The target is a ParB/Sulfiredoxin domain-containing protein, or possibly one domain of it. The site spans its N-terminal stretch, neighbouring strands and loops, and several helices. The binder is a nanobody, and each chain is numbered sequentially rather than by an antibody scheme.

Target: MGKTYSVDALLDLTRNTPVVDFDLKRVTWMIDDDYDVKRMRAADISVPIIVTQLPTGEWVTLDGYHRVIKAAWQEKRKTIPAKIVTPQMLKTL

Starting nanobody: QVQLVESGGGSVQAGGSLRLSCVASGDIRSFWNVGWFRQAPGKEREGVAALLVEIGLTYYADSVKGRFTVSLDNAKNTVYLQMNSLKPEDTALYYCAADKRPIDGTLYPSDYRYWGQGTQVTVSA

Co-folded model of the target and the binder:
Amino acid sequence: MGKTYSVDALLDLTRNTPVVDFDLKRVTWMIDDDYDVKRMRAADISVPIIVTQLPTGEWVTLDGYHRVIKAAWQEKRKTIPAKIVTPQMLKTL
Amino acid sequence: QVQLVESGGGSVQAGGSLRLSCVASGDIRSFWNVGWFRQAPGKEREGVAALLVEIGLTYYADSVKGRFTVSLDNAKNTVYLQMNSLKPEDTALYYCAADKRPIDGTLYPSDYRYWGQGTQVTVSA
Repeated sequence: MGKTYSVDALLDLTRNTPVVDFDLKRVTWMIDDDYDVKRMRAADISVPIIVTQLPTGEWVTLDGYHRVIKAAWQEKRKTIPAKIVTPQMLKTL
Repeated sequence: QVQLVESGGGSVQAGGSLRLSCVASGDIRSFWNVGWFRQAPGKEREGVAALLVEIGLTYYADSVKGRFTVSLDNAKNTVYLQMNSLKPEDTALYYCAADKRPIDGTLYPSDYRYWGQGTQVTVSA
């Protein structure tokens, strides 16, 4: 069985994680044009996304998919506030 | 085409437990998200629990936190929903759903493109 983590635990883990300006190009590969427009428009891009890097090198969101779409495609931003979570941090809880 | 098949539904008295299973016809690890949804008569389909497969991150509706657990068995290509301390309000048709897009974990039905046929859970007082 695979180990699982709750999103509440992730938010607690990252409460004090520094916020950095994160290059949106690293995560726009994830975006599909079949997305929920209402959720994208309602997204608050000032709220830091949470990202991690897969062992294969790709960056993914753990929280903030629609914020990425809004920031990149609607607001045409190059960066977004983000908290970076390492694979080692995920292993702790 | 990928197919999802739920099983394990049934009737149980309040306070009881059931475990639902969802078997994928293809490799379950090809999905980014797998989730459980439910629909009671006359209500909209609502998210119950979801698993971000690659990372192992889980999401739960507030109404089921502490009572339900979603898990994955890679060897059996199966996602489970363990339902404990069942209440009459948990009565519903339960669906397994999945999606391949790398959307972070989500309880929104609109984020899921693959759906099973549902399995009925009935909890009597």

Every structure and outcome here is a computer prediction, and nothing has been measured. Each trial makes substitutions in the best design so far and is compared with it.

Q: Is the starting binder improved by Y59K and Y108F?

A: It appears not; predicted binding hardly changes. In CDR2, K59 still touches target V7 but loses tyrosine's hydrogen bond to the target L62 backbone. In CDR3, F108 rests against target R39 as tyrosine does, so that hydroxyl seems dispensable. Neither substitution is kept.

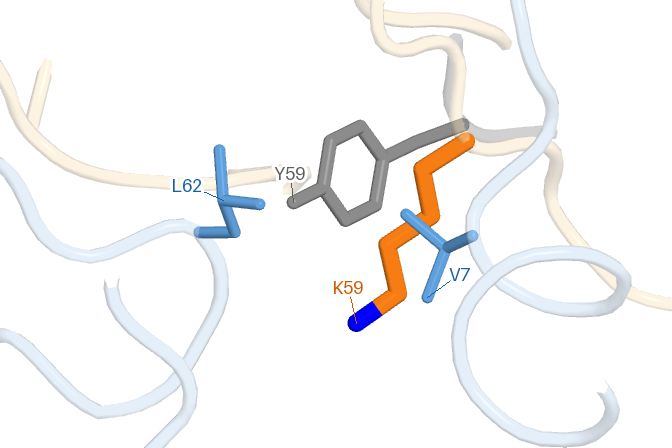
Y59K beside target V7 and L62, with the old side chain gray, the new one orange and target residues blue. Each close-up shows one of several predicted models, with close polar atoms joined by dashes; the text follows the consensus of the predictions, so the two can differ.

Q: Do T58S, I103S, Y108D and S110N leave binding intact?

A: No, predicted binding is badly impaired, and no reliable pose emerges. The original residues meet target T4, Y5 and V7 (from T58), Y65 (I103), R39 (Y108) and D36 (S110). Three side chains shrink, so lost packing is a plausible cause.

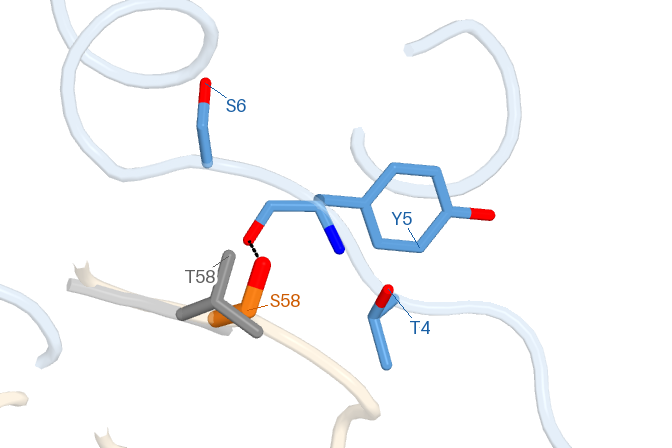
T58S near target T4, Y5 and S6.

Q: How do I55F, T58V, D104S and T106S affect binding?

A: Positively, most likely, and all are carried forward. In CDR2, I55 touches only target L62, whereas F55 reaches a largely hydrophobic patch of T52, L54, V60, L62 and L90 and forms a backbone hydrogen bond to Y5. V58 preserves the backbone pairing with target Y5 and V7. In CDR3, S104 removes a negative charge beside target D63 but gives up a hydrogen bond to T61, while S106 gains one to R39. No single substitution can take the credit.

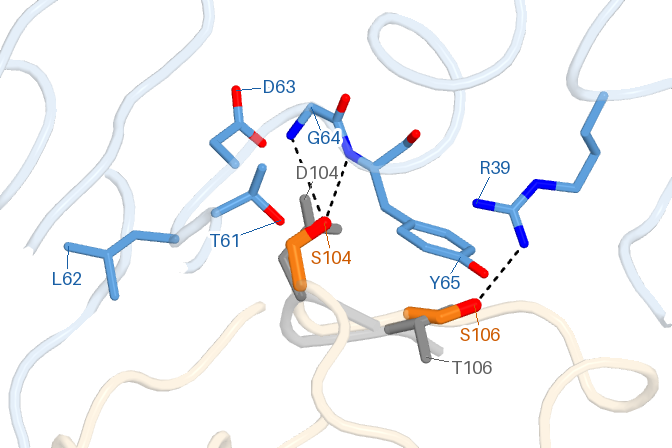
D104S and T106S with target R39 and T61 through Y65.

Q: Is the L52P, E54N, P102A, S106G variant predicted to be an improvement?

A: No, it is a large step backward, with no dependable pose. The substitutions replace residues contacting target L62 (from L52), W29 and M30 (P102), and R39 (S106); binder E54 only grazes the target. Changing prolines and adding a glycine may also reshape the loops.

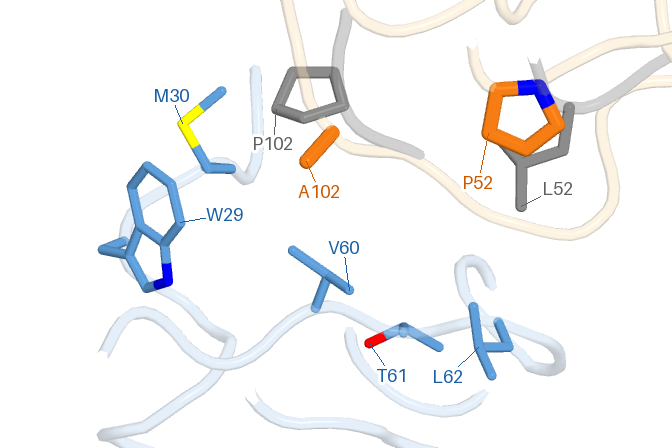
P102A and L52P near target W29, M30 and L62.

Q: Does the F55L, V58T, P102K, Y108D variant bind more or less avidly?

A: Much less avidly, according to the prediction, which finds no convincing pose. Threonine at 58 is already accommodated in the starting design. Likelier culprits are the smaller residue in the hydrophobic patch, a charge facing target W29 and M30, or the lost ring against target R39.

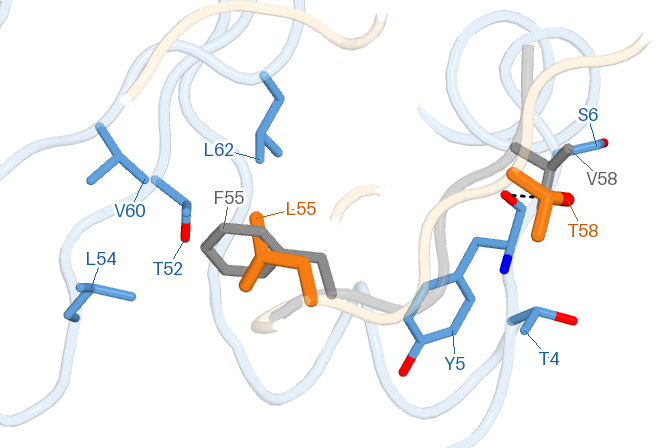
F55L and V58T near target Y5, L54, V60 and L62.

Q: Is the P102Y, S104D variant worth pursuing?

A: Yes, it is predicted to bind better, and both substitutions stay. Where proline touches target W29 and M30, Y102 lies against M30, V60 and T61 and hydrogen-bonds to the T61 backbone. The restored D104 regains its hydrogen bond to target T61 and its packing against Y65. Together these gains seem to outweigh the like charge of nearby target D63.

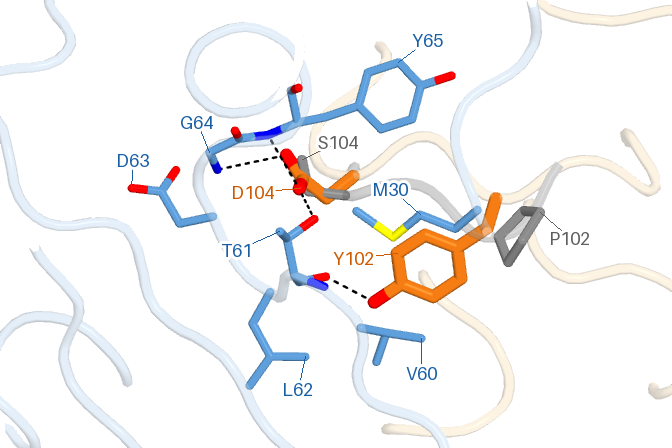
S104D and P102Y with target M30, T61, D63 and Y65.

Q: Is this binder improved by Y102D and D111V?

A: It appears not; predicted binding worsens sharply, and the pose cannot be placed reliably. Y102D swaps a ring for a charge beside nonpolar target M30 and V60, while D111V removes the acid that forms a salt bridge with target R39. Either could be responsible.

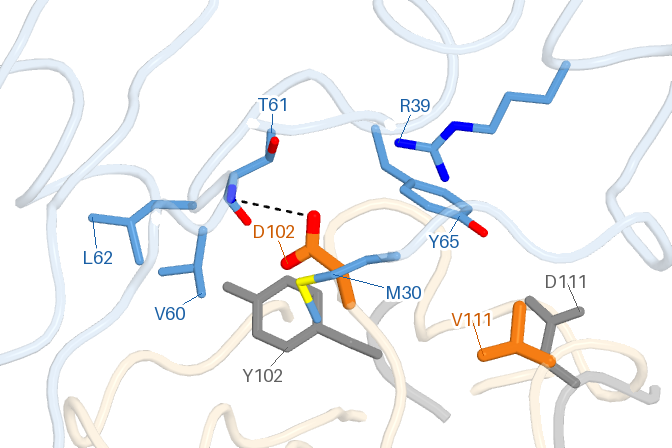
Y102D and D111V near target M30, R39 and V60.

Q: Does Y108W leave binding intact?

A: Yes, it is essentially untouched in the prediction. Tryptophan leans on target R39 just as tyrosine does. Aromatic faces suit arginine's flat, charged end, but the larger ring finds no extra partner. Y108 stays.

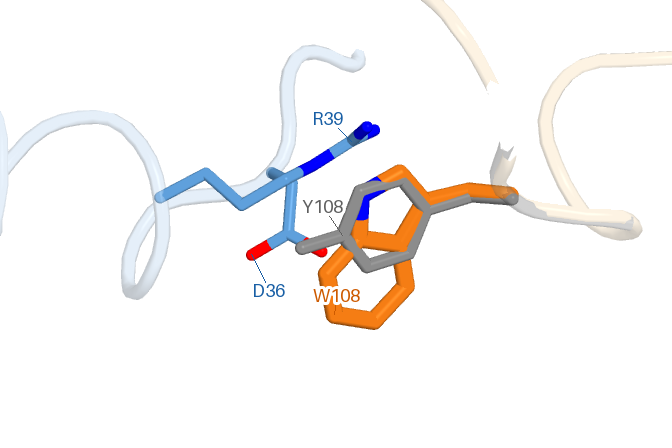
Y108W beside target D36 and R39.

Q: How would you describe the impact of L51Q, F55I, Y59T and R101W on binding?

A: Strongly negative, most likely. Of the hydrophobic patch, I55 reaches only target L54 and L62, and T59 loses the hydrogen bond to the L62 backbone. W101 gains contacts with target M30 and I31 but sacrifices a salt bridge to D32. Position 51 only brushes target T4 either way. The losses probably add up.

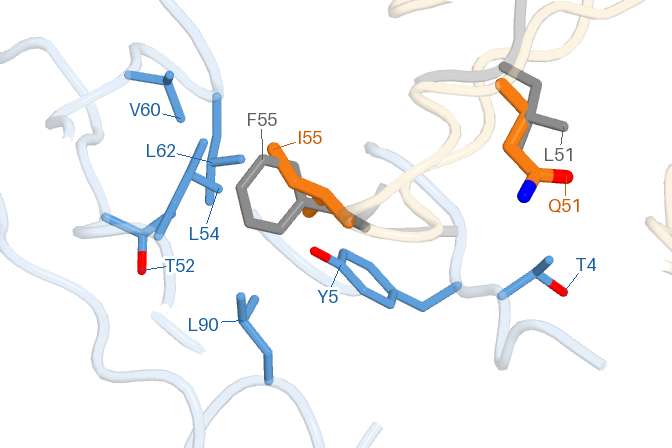
F55I and L51Q near target T4, L54, V60 and L62.

Q: Is the W32L, V58F, I103D, D104I variant predicted to be a step forward?

A: No, it is a long step back, and the pose shifts. F58 makes no stable contact, so valine's backbone pairing with target Y5 and V7 disappears. D103 takes over the hydrogen bonds to target G64 and Y65, while I104 pairs with the L62 backbone. In CDR1, L32 touches target V60 instead of L54. Binder F55 also leaves target V60 and L62, suggesting that the new CDR3 arrangement comes at CDR2's expense.

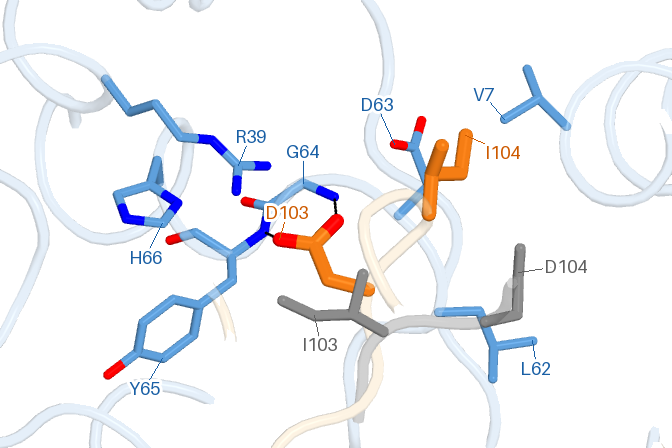
D104I and I103D near target L62 through H66, with the old binder laid onto the new pose.

Q: Does the L57V variant bind more or less avidly?

A: About equally, by prediction. The shorter valine keeps target Y5 and V7 but no longer reaches L10 or L62. Elsewhere, binder W32 gains target V60, and Y102 trades target T61 for W29, which may offset the loss. L57 stays.

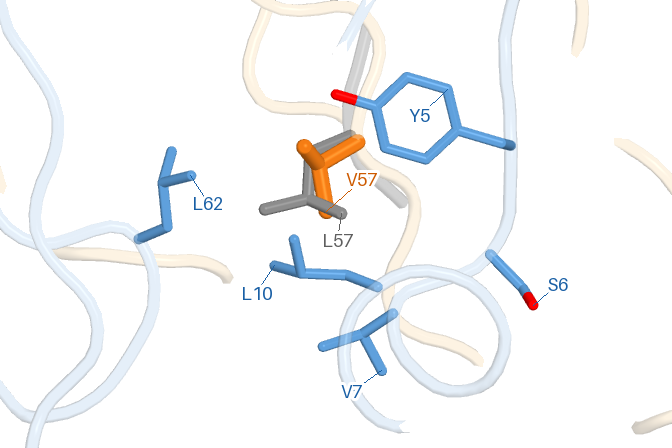
L57V among target Y5, V7, L10 and L62.

Q: Is the V58K variant worth pursuing?

A: Not for binding, which is predicted to be about the same. Lysine keeps the backbone pairing with target Y5 but loses T4 and V7, and binder F55 and G56 lose their hydrogen bonds to Y5. New contacts with target S6, V60 and L90 may compensate. V58 stays.

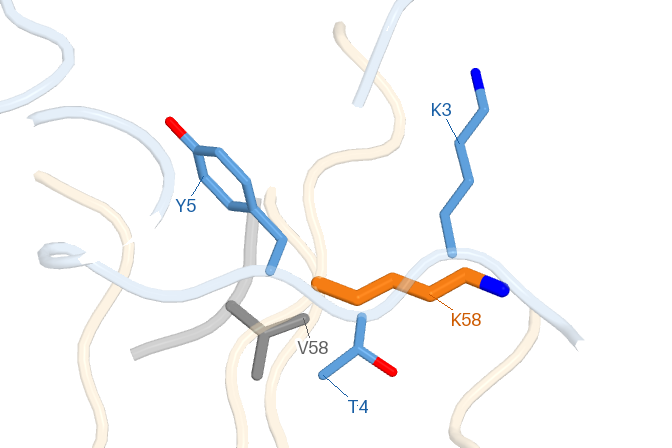
V58K beside target K3, T4 and Y5.

Q: Is this binder improved by S106T?

A: It appears so; predicted binding improves, and threonine is kept. By this stage serine only grazes target R39, whereas T106 hydrogen-bonds to it. The methyl group might help orient the hydroxyl, but the pattern is reversed in the third trial, so the surrounding loop probably matters too.

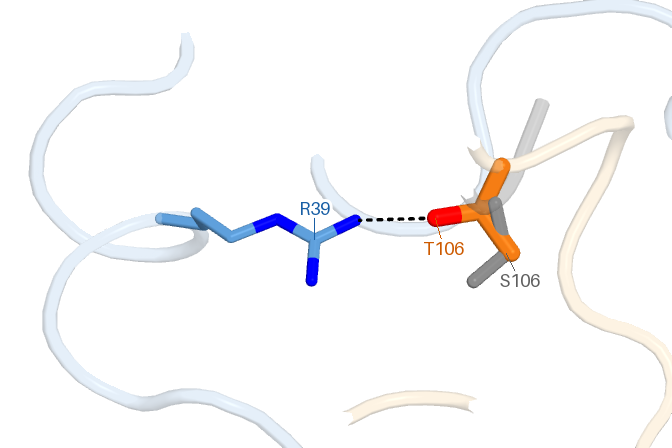
S106T beside target R39.

Q: Does I103T leave binding intact?

A: No, it is predicted to impair binding. Threonine still touches target Y65, and binder L57 loses contact with target V7. A smaller, more polar side chain presumably covers the Y65 ring less well than isoleucine.

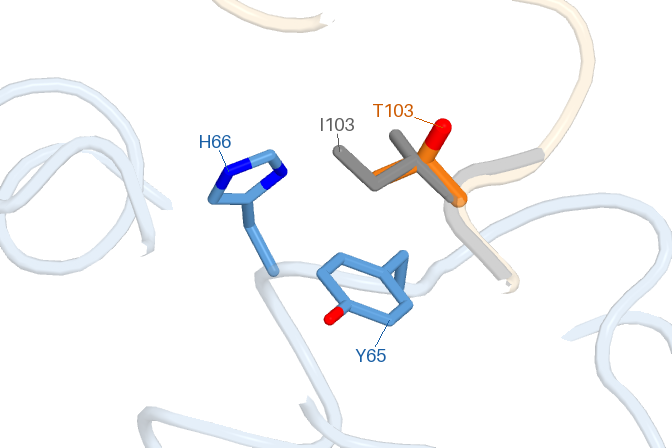
I103T beside target Y65 and H66.

Q: What is the impact of L57D, Y59T, Y102T and Y108T on binding?

A: Very negative, most likely, with no trustworthy pose. D57 brings a charge to the position facing target Y5, V7, L10 and L62. The threonines remove rings that rest against target V7, W29 and M30, and R39. So much lost nonpolar surface could explain the result, though the effects cannot be separated.

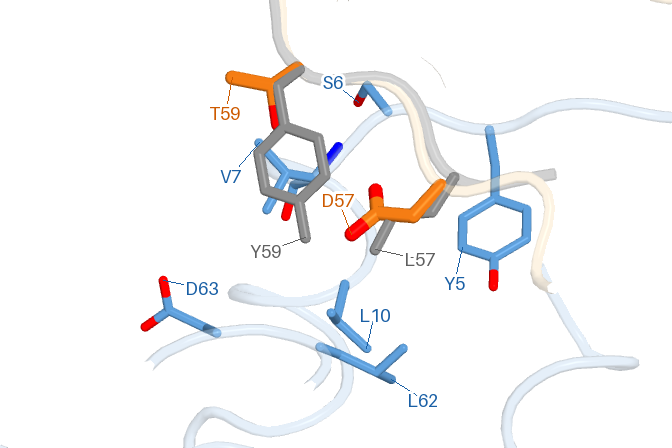
L57D and Y59T near target Y5, V7, L10 and L62, with the variant laid onto the earlier design's pose.

Q: Is the Y102R, D104S variant predicted to be an improvement?

A: No, it is a step backward. Arginine still touches target W29 and M30, but its charge may suit them poorly. S104 keeps the hydrogen bonds to target T61, G64 and Y65 yet loses the packing against Y65. Removing the like charge beside target D63 evidently does not make up the difference.

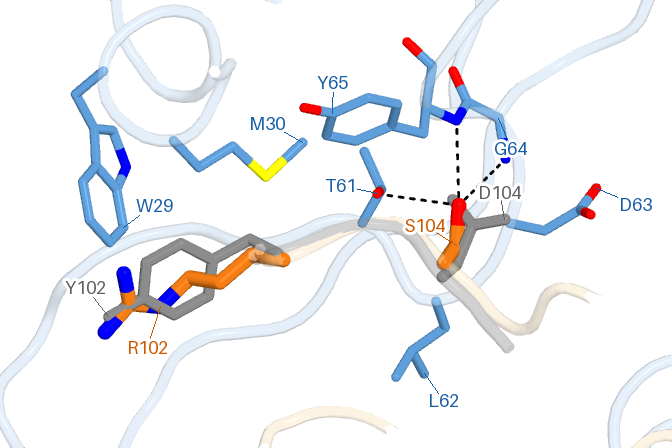
D104S and Y102R with target W29, M30, D63 and Y65.

Q: Does the I103W variant bind more or less avidly?

A: Less avidly, the prediction says. Tryptophan keeps target Y65 and adds Y35, so the contacts do not explain the drop. Since threonine also falls short, isoleucine may simply have a better size and shape.

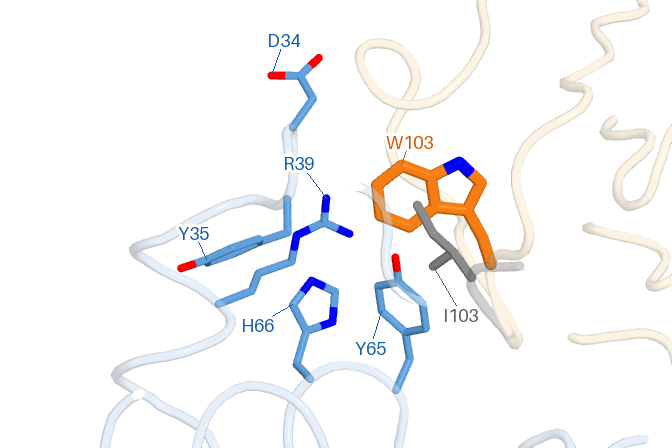
I103W near target Y35 and Y65.

The best design overall comes from the S106T trial and is predicted to bind far better than the start. With positions 104 and 106 back to their original residues, its net substitutions are I55F, T58V and P102Y.

Final nanobody: QVQLVESGGGSVQAGGSLRLSCVASGDIRSFWNVGWFRQAPGKEREGVAALLVEFGLVYYADSVKGRFTVSLDNAKNTVYLQMNSLKPEDTALYYCAADKRYIDGTLYPSDYRYWGQGTQVTVSA

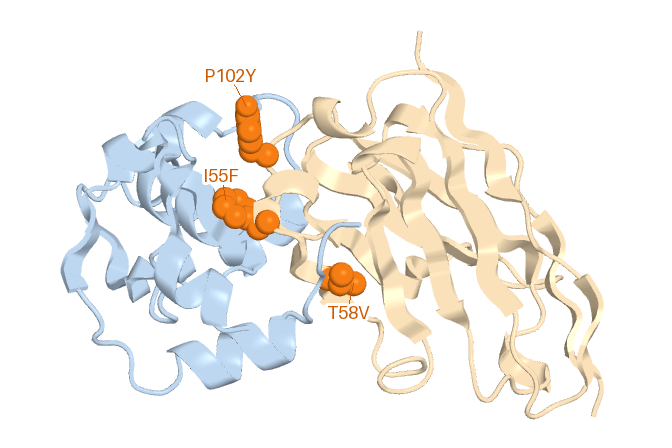
The final complex, with the target pale blue, the binder pale orange and side chains that differ from the start as orange spheres.

The predictions favor a CDR2 that pairs its backbone with target Y5 and V7 through G56 and position 58, where threonine, valine and lysine are all accommodated. They also favor phenylalanine at 55, in the patch around target L54, V60 and L62, and an aliphatic residue at 57.

In CDR3, the favored arrangement has tyrosine at 102 against target W29 and M30, isoleucine at 103 against Y65, and aspartate at 104 hydrogen-bonding to T61, G64 and Y65. Target R39 is met by threonine at 106, an aromatic ring at 108 and aspartate at 111, while binder R101 and R113 complement the target's acidic D32 and D34.

The predictions argue against threonine or tryptophan at 103. Charges at 57 or 102, smaller residues at 55 and nonaromatic residues at 108 also look worth avoiding, although that evidence comes from combined substitutions.